Our target was a DprA winged helix domain-containing protein from an unclassified Boseongicola, possibly just one domain of it.

Target sequence: MDALDALEIATAYLRAAAPEFTVKDFSMNTGLNLDLATVTLDALASIGALEAGVGKGWDRSYVIKNRPSQRHGSF

We started from this antibody Fv: VH: QVQLVQSGAEVKKPGASVKVSCKASGYNFTEFKMHWVRQAPGQRPEWMGWIFPENGNAKYSQKFQDRVNLTRDTSASTVFMELINLRFEDTAIYYCIRESLSYPWGQGTLVTVSS VL: EIVLTQSPLSLPVTLGQPASISCRSSQDLVFVFGISFLNWFQQRPGQSPRRLIYKNNRRVSGVPDRFSGSGSGTDFTLRISRVEAEDIGVYYCMQTLQNPYTFGQGTRLEIK

The predicted pose of the binder on its target:
Amino acid sequence: MDALDALEIATAYLRAAAPEFTVKDFSMNTGLNLDLATVTLDALASIGALEAGVGKGWDRSYVIKNRPSQRHGSF
Amino acid sequence: QVQLVQSGAEVKKPGASVKVSCKASGYNFTEFKMHWVRQAPGQRPEWMGWIFPENGNAKYSQKFQDRVNLTRDTSASTVFMELINLRFEDTAIYYCIRESLSYPWGQGTLVTVSS
Amino acid sequence: EIVLTQSPLSLPVTLGQPASISCRSSQDLVFVFGISFLNWFQQRPGQSPRRLIYKNNRRVSGVPDRFSGSGSGTDFTLRISRVEAEDIGVYYCMQTLQNPYTFGQGTRLEIK
């Protein structure tokens, strides 16, 4: 699992994810390790795509603010 | 207290297979990935892959992808690592590791491949 | 794949004195926010290993503050400010940035 792909993986997850999810939910569904998952979600929160919610550690939640559009053509 | 208890040592011939078990207790078994790592004598530890017990999904190191199969039995809170077509260089201690903040390791299982 | 090289491989120490262990990575381990995905594990004699440090410089809950991680990019250090008898064992660095995850060779910390 390459960290350069983490943002692409997160974007694909967010297209159909529940409006609120935890670090554990995200890690489980994407395969990213918990440490990398947390940093990836915080990066998306920093640009306004997510809002970080309550909870600590792996139970911390994130709320989708800007759901990514569907990709044109997939590989 | 989280505990990972592995099955006992194995002696196998080249070409055989081995299945090592890792029984988990002290936490919600399905909630966290389980990794497998081995360490051959005099060598650094080597990551083999992980399994997510809730759904059985697994990822493997490319080196092991054709020979390793990770499975689980959720009713027994147990993961299994099977390695096929054993070679002499597969002699190692095999460890299960729970992905969490502390990353606890099992006690290890020695697998010896000998003719 | 990313190669981690630890030094020294054996580190004799005097109780109460500082100890430092180096880990050098063949590739940069930085992701966003300047965070490096370098971990340190401790294996005491007769015990299973445990993670001490993650994200280069974060201590796992319950790890004593005499343990600290530092470094950047490709060069990382685990420091024990005052070695205690319970610190004896083998220490490994591990990167979790890129599949396959990889370990250093280990450093055996032992009393002089």
């Amino acid at each position: 699992m390459d960290a350069l792909d983490a943002l692409e993986i997160a974007t694909a997850y967010l297209r159909a994810a529940a409006p609120e999810f935890t670090v554990k939910d995200f890690s489980m569904n994407t395969g990213l390790n918990l440490d990398l998952a947390t940093v990836t979600l915080d990066a998306l929160a920093s640009i306004g795509a997510l809002e970080a919610g309550v909870g600590k550690g792996w139970d911390r939640s994130y709320v989708i603010k800007n759901r990514p559009s569907q990709r044109h053509g997939s590989f | 207290q989280v505990q990972l208890v592995q099955s006992g040592a194995e002696v196998k011939k080249p070409g055989a297979s081995v299945k090592v078990s890792c029984k988990a207790s002290g936490y919600n078994f399905t909630e966290f990935k389980m990794h497998w790592v081995r360490q051959a004598p005099g060598q650094r530890p080597e990551w083999m892959g992980w399994i997510f017990p809730e759904n059985g999904n697994a990822k493997y190191s490319q080196k092991f992808q054709d020979r390793v199969n990770l499975t689980r039995d959720t009713s027994a809170s147990t993961v299994f690592m099977e390695l096929i077509n054993l070679r002499f260089e597969d002699t190692a201690i095999y460890y299960c590791i729970r992905e969490s903040l502390s990353y606890p390791w099992g006690q290890g299982t020695l697998v010896t491949v000998s003719s | 794949e990313i190669v981690l090289t630890q030094s020294p491989l054996s580190l004799p120490v005097t109780l109460g004195q500082p100890a430092s262990i180096s880990c050098r990575s063949s590739q940069d381990l930085v992701f966003v926010f300047g965070i490096s995905f370098l971990n340190w594990f401790q294996q005491r004699p007769g015990q299973s290993p445990r993670r001490l440090i993650y994200k280069n410089n974060r201590r796992v809950s319950g790890v004593p503050d005499r343990f600290s991680g530092s470094g950047s990019g490709t060069d990382f250090t685990l420091r024990i400010s005052r070695v205690e008898a319970e610190d004896i064992g083998v220490y490994y660095c591990m990167q979790t940035l890129q599949n396959p995850y990889t370990f250093g060779q280990g450093t055996r910390l032992e009393i002089k």

The site took in helical residues near the N-terminus, a helical stretch from K24 to M28, the loop from G31 to N33, a helical stretch from L34 to S46, and W58 in another loop. Numbering runs sequentially along each chain. Antibody residues always carry the label heavy or light, and unlabelled ones belong to the target.

All structures and effects of edits were inferred from computed predictions, and none was measured. Each mutant was built on the best design so far, the template, and compared with it.

## Mutant 1

We began with heavy E99H. This CDR-H3 glutamate lay against N33 and L34 and hydrogen-bonded to the L34 backbone. Placed in the template, the edit seemed highly unfavorable to predicted binding. The mutant could not be positioned reliably on the target. Histidine probably could not replace a carboxylate as the partner for that backbone.

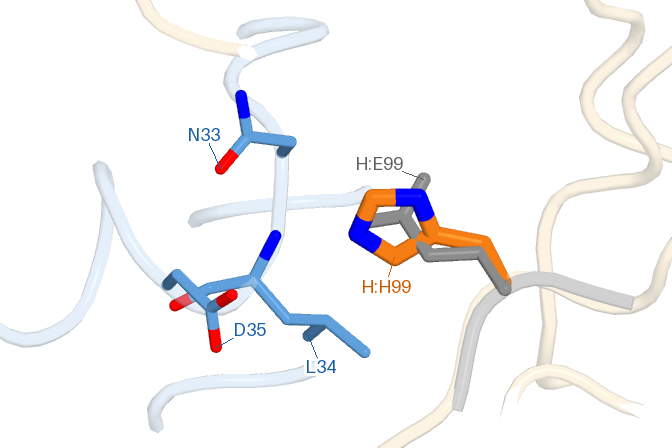
Heavy E99H, laid onto the template's pose near N33, L34 and D35, with the old side chain gray, the new one orange and target residues blue. Throughout, dashed lines are the polar contacts of just the one model drawn; the discussion ignores those that don't recur across predictions.

## Mutant 2

Next came light F33L + light N99A + light Y101P. Light F33, in CDR-L1, covered V39, D42, A43 and S46. In CDR-L3, light N99 touched M1 and light Y101 hydrogen-bonded to N33. Here, predicted binding worsened. The leucine reached only D42 and A43, the alanine grazed the N-terminus, and the proline made no lasting contact. Any of these losses could have mattered.

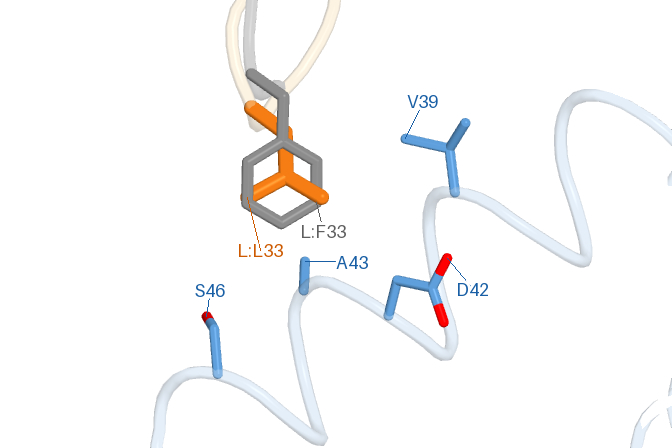
Light F33L beside V39, D42, A43 and S46.

## Mutant 3

Heavy K33T replaced a CDR-H1 lysine that touched G31 and hydrogen-bonded to S27 and the L32 backbone. The computed consequence was preserved binding, and the template stayed. Threonine had no consistent partner, so the lysine's bonds apparently brought little net benefit, perhaps because water could satisfy those groups equally well.

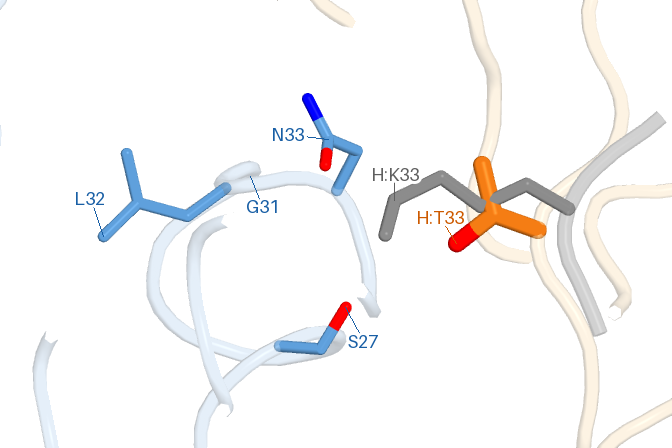
Heavy K33T near S27, G31, L32 and N33.

## Mutant 4

Heavy F32L + light F31G + light F37M removed three rings. Heavy F32, in CDR-H1, rested on K24 and L34. In CDR-L1, light F31 met A3, L36 and V39, and light F37 met D35, L36 and V39. In the modelled complex, this was an affinity-reducing change. The leucine turned to W58, the methionine kept D35 and L36, and the glycine only brushed L36. Lost nonpolar cover was a plausible cause.

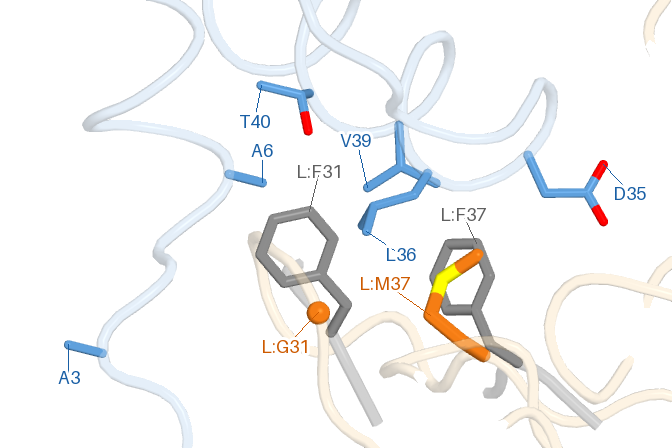
Light F37M and light F31G near A3, D35, L36 and V39.

## Mutant 5

Light V32F changed a CDR-L1 valine that hardly reached V39 and A43. By the prediction, it was likely an improvement, and it became the template. The ring settled against A3, L7, V39, T40 and A43, while neighboring light F31 gained D2 and A6. Phenylalanine apparently bridged two helical surfaces, burying a largely nonpolar patch that valine was too short to cover.

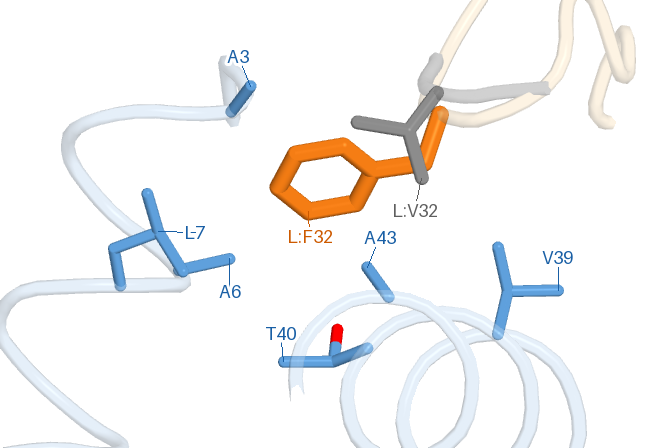
Light V32F among A3, A6, L7, V39, T40 and A43.

## Mutant 6

We then had heavy F52Y + light F37V + light Y101F. Heavy F52, in CDR-H2, leaned on M28, light F37 covered D35, L36 and V39, and light Y101 bonded to N33. The combination seemed to diminish predicted affinity sharply. The tyrosine kept M28, but the valine held only L36, and light F101, lacking a hydroxyl, lost the N33 bond. Thinner packing and the missing bond may both have contributed.

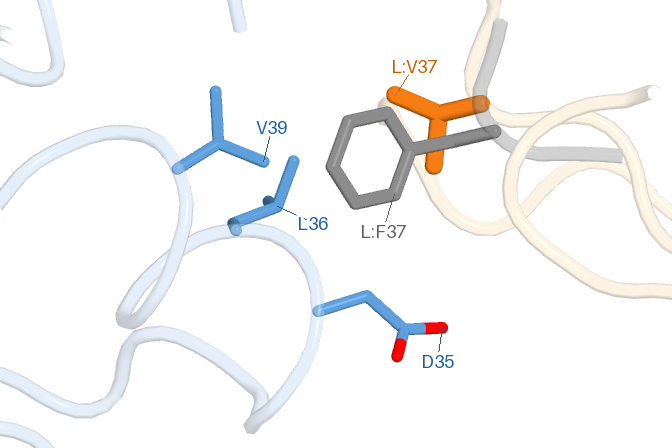
Light F37V beside D35, L36 and V39.

## Mutant 7

Heavy L101P + light F32I + light F37S altered a CDR-H3 leucine that skimmed W58, the ring spanning A3 to A43, and the ring over D35, L36 and V39. In the template, these edits appeared unfavorable to modelled binding. Isoleucine kept the patch except for A43, serine scarcely met L36, and proline had no stable contact. The salt bridge from heavy E31 to K24 also went. Reduced CDR-L1 packing may have been part of the cost.

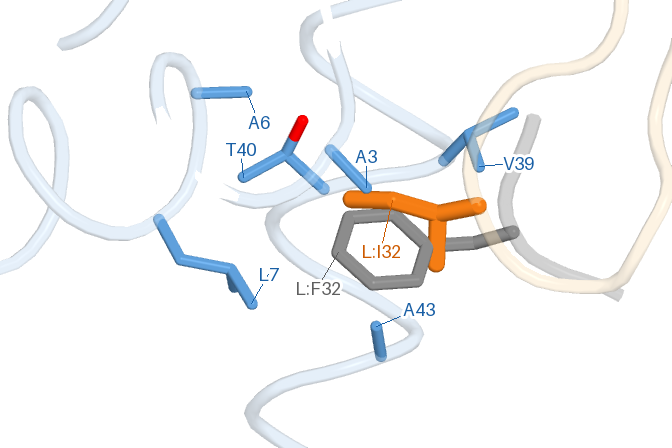
Light F32I facing A3, L7, V39, T40 and A43.

## Mutant 8

Heavy K33R + heavy L101G + light F32V changed the lysine bonded to S27 and L32, the leucine beside W58, and the ring between the helices. Computed binding worsened. Arginine touched N33 and bonded to the G31 backbone, glycine lost W58, and valine retained only A43. Since the valine reversed mutant 5, it was the natural suspect.

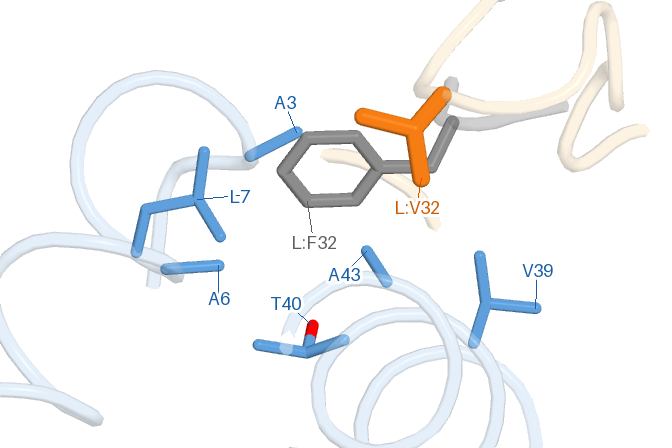
Light F32V near A3, L7, V39, T40 and A43.

## Mutant 9

In heavy F32Y + light Y54A + light Y101N, the old residues were a ring that now sat on W58, a framework tyrosine grazing D35, and the tyrosine bonded to N33. The predicted consequence was weakened binding. Heavy Y32 stayed on W58, but the alanine lost D35 and the shorter asparagine hardly reached N33. The N33 bond had now disappeared in three poorer mutants, suggestive although always confounded by other edits.

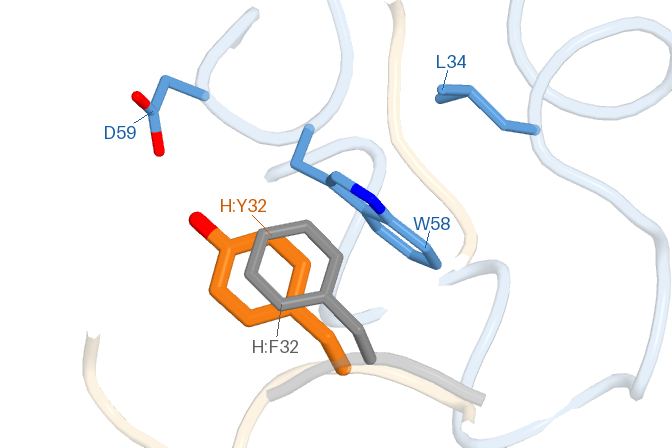
Heavy F32Y near L34, W58 and D59.

## Mutant 10

Next was heavy K33M + light F37M + light T96N. The lysine bonded to S27 and L32, the phenylalanine covered D35, L36 and V39, and the CDR-L3 threonine bonded through its backbone to N33. In the modelled complex, this was an affinity-enhancing change, and all three edits entered the template.

Heavy M33 lay against G31 and N33, light M37 kept D35 and L36, and light N96 added a hydrogen bond to D35 while retaining the backbone bond. That extra bond, or an uncharged side chain against the loop, could have helped. Light F37M had also appeared in the poorer mutant 4, so its own effect remained unclear.

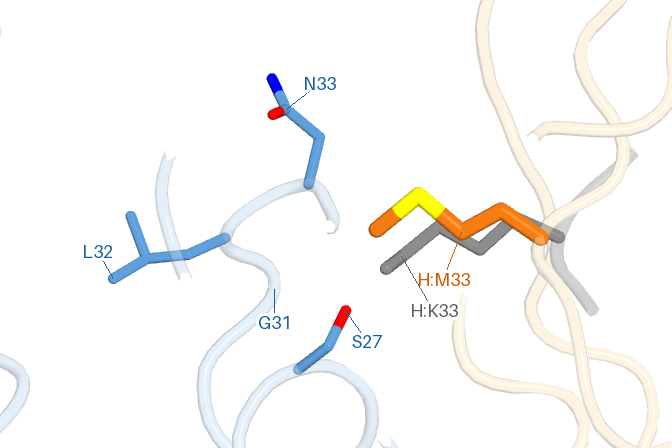
Heavy K33M beside S27, G31, L32 and N33.

## Mutant 11

Heavy L101S + light N96H + light L97Y replaced a leucine now resting on W58, the asparagine bonded to N33 and D35, and a CDR-L3 leucine brushing M1 and L36. By the prediction, it was likely a wash, and the template was kept. Serine let go of W58, and histidine held N33 but lost the D35 bond. Tyrosine lay against A3 and L4, with a backbone-to-backbone bond to A3. Gains and losses may have cancelled.

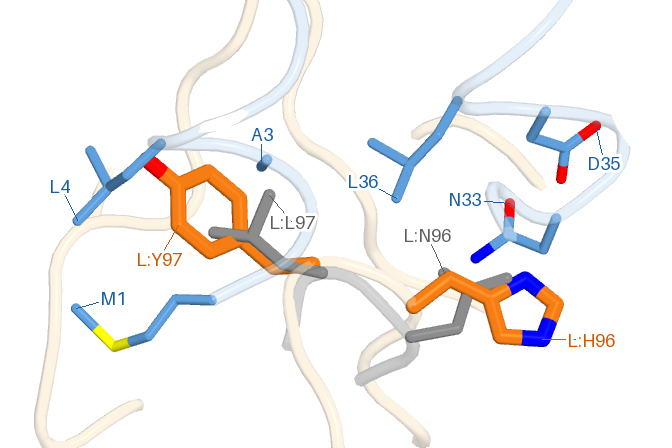
Light N96H and light L97Y near A3, L4, N33 and D35.

## Mutant 12

Heavy F52N + light F31D + light F32S made three rings polar. Heavy F52 touched S27 and M28, light F31 covered D2, A3, A6, L36 and V39, and light F32 spanned A3 to A43. These edits seemed to diminish predicted affinity drastically. No dependable binding geometry emerged. Stripping both CDR-L1 rings probably uncovered the nonpolar patch, and the aspartate may also have been repelled by D2.

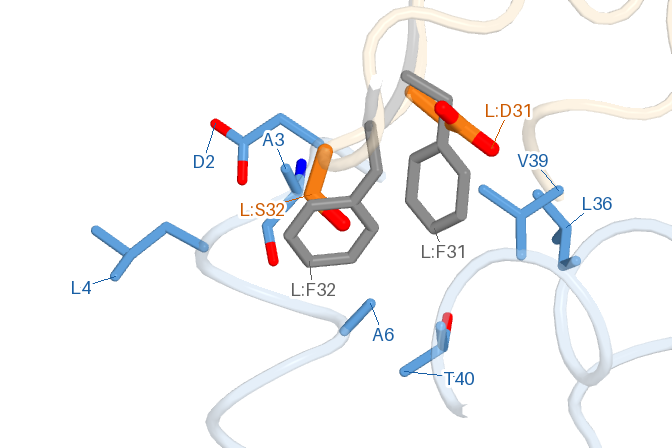
Light F32S and light F31D, laid onto the template's pose near D2, A3, L36 and V39.

## Mutant 13

Heavy M33N + heavy F52A + light F32H changed the methionine on G31 and N33, the ring on S27 and M28, and the ring between the helices. Placed in the template, they seemed unfavorable to computed binding. Asparagine bonded to S27, alanine still touched M28, and histidine kept L7, V39 and A43 but lost A3 and T40. A smaller, more polar ring may have suited that patch less well.

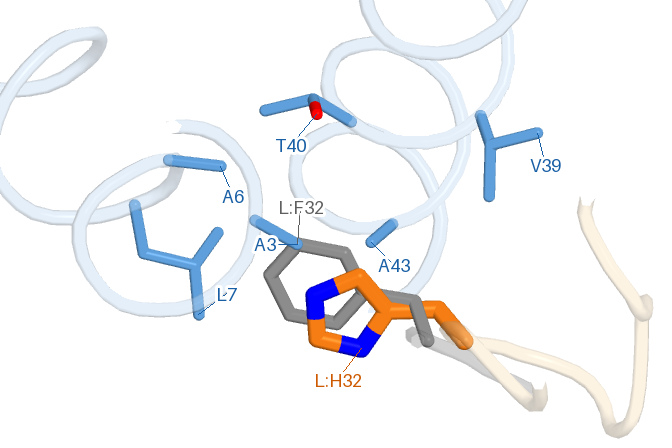
Light F32H among A3, L7, V39, T40 and A43.

## Mutant 14

Heavy F52N + heavy S100D + light Q98S involved the ring on S27 and M28, a CDR-H3 serine with no regular partner, and a CDR-L3 glutamine just reaching M1. Predicted binding improved, and this became the template.

Each new side chain made a hydrogen bond: heavy N52 to the backbone of M28, which it also lay against, heavy D100 to W58, and light S98 to the M1 backbone. Short polar groups seemed to suit these spots, though none was tested alone. Heavy F52N was tolerated here, which pointed to the light-chain edits as the trouble in mutant 12.

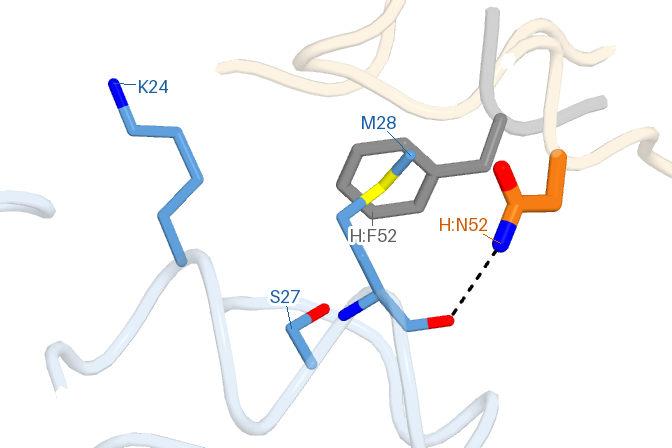
Heavy F52N beside K24, S27 and M28.

## Mutant 15

Heavy W50M replaced a CDR-H2 tryptophan lying across G31, L32 and N33. The modelled consequence was preserved binding, so the template stood. Methionine only skimmed G31, and heavy F32 lost K24. The contacts did not explain why so little changed.

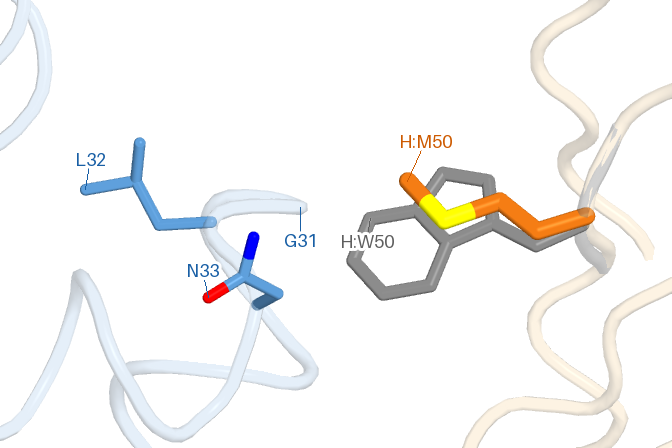
Heavy W50M near G31, L32 and N33.

## Mutant 16

Heavy F32L + light F32S + light N96D changed the ring on K24 and W58, the ring spanning A3 to A43, and the asparagine bonded to N33 and D35. In the computed complex, this was an affinity-reducing change. Leucine kept only K24, and serine merely brushed V39 and A43. Aspartate retained the backbone bond to N33 but put a negative charge beside D35. Lost packing and repulsion were both plausible causes.

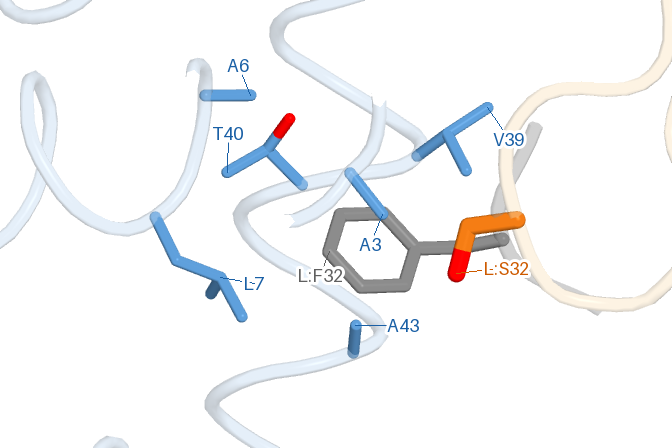
Light F32S facing A3, L7, V39, T40 and A43.

## What the target wanted

The best design was mutant 14, carrying heavy K33M + heavy F52N + heavy S100D + light V32F + light F37M + light T96N + light Q98S. Its interface was confidently modelled, and its predicted binding was far better than at the start.

Final sequences: VH: QVQLVQSGAEVKKPGASVKVSCKASGYNFTEFMMHWVRQAPGQRPEWMGWINPENGNAKYSQKFQDRVNLTRDTSASTVFMELINLRFEDTAIYYCIREDLSYPWGQGTLVTVSS VL: EIVLTQSPLSLPVTLGQPASISCRSSQDLVFFFGISMLNWFQQRPGQSPRRLIYKNNRRVSGVPDRFSGSGSGTDFTLRISRVEAEDIGVYYCMQNLSNPYTFGQGTRLEIK

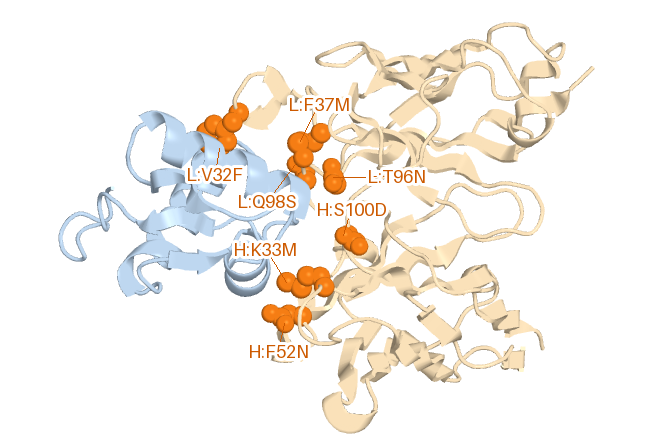
The whole final complex, with the target pale blue, the binder pale orange and side chains that differ from the start as orange spheres.

The predictions favored large nonpolar side chains in CDR-L1, over the surface around A3, L7, L36, V39 and A43. The clearest case was phenylalanine at light 32, the only gain traced to a single edit, flanked by light F31 and light F33. They also favored heavy E99 against the L34 backbone and, less certainly, light Y101 bonded to N33.

Around that core, the favored design met D35 with light R51 and light N96, and K24 with heavy E31. Short polar side chains at heavy 52, heavy 100 and light 98 bonded to M28, W58 and M1, though their benefit appeared only jointly. Heavy 33 and heavy 50 tolerated substitution.

The predictions argued against histidine at heavy 99 and, with evidence from combined edits, against small or polar residues at light 31 and light 32 and negative charges beside D2 or D35.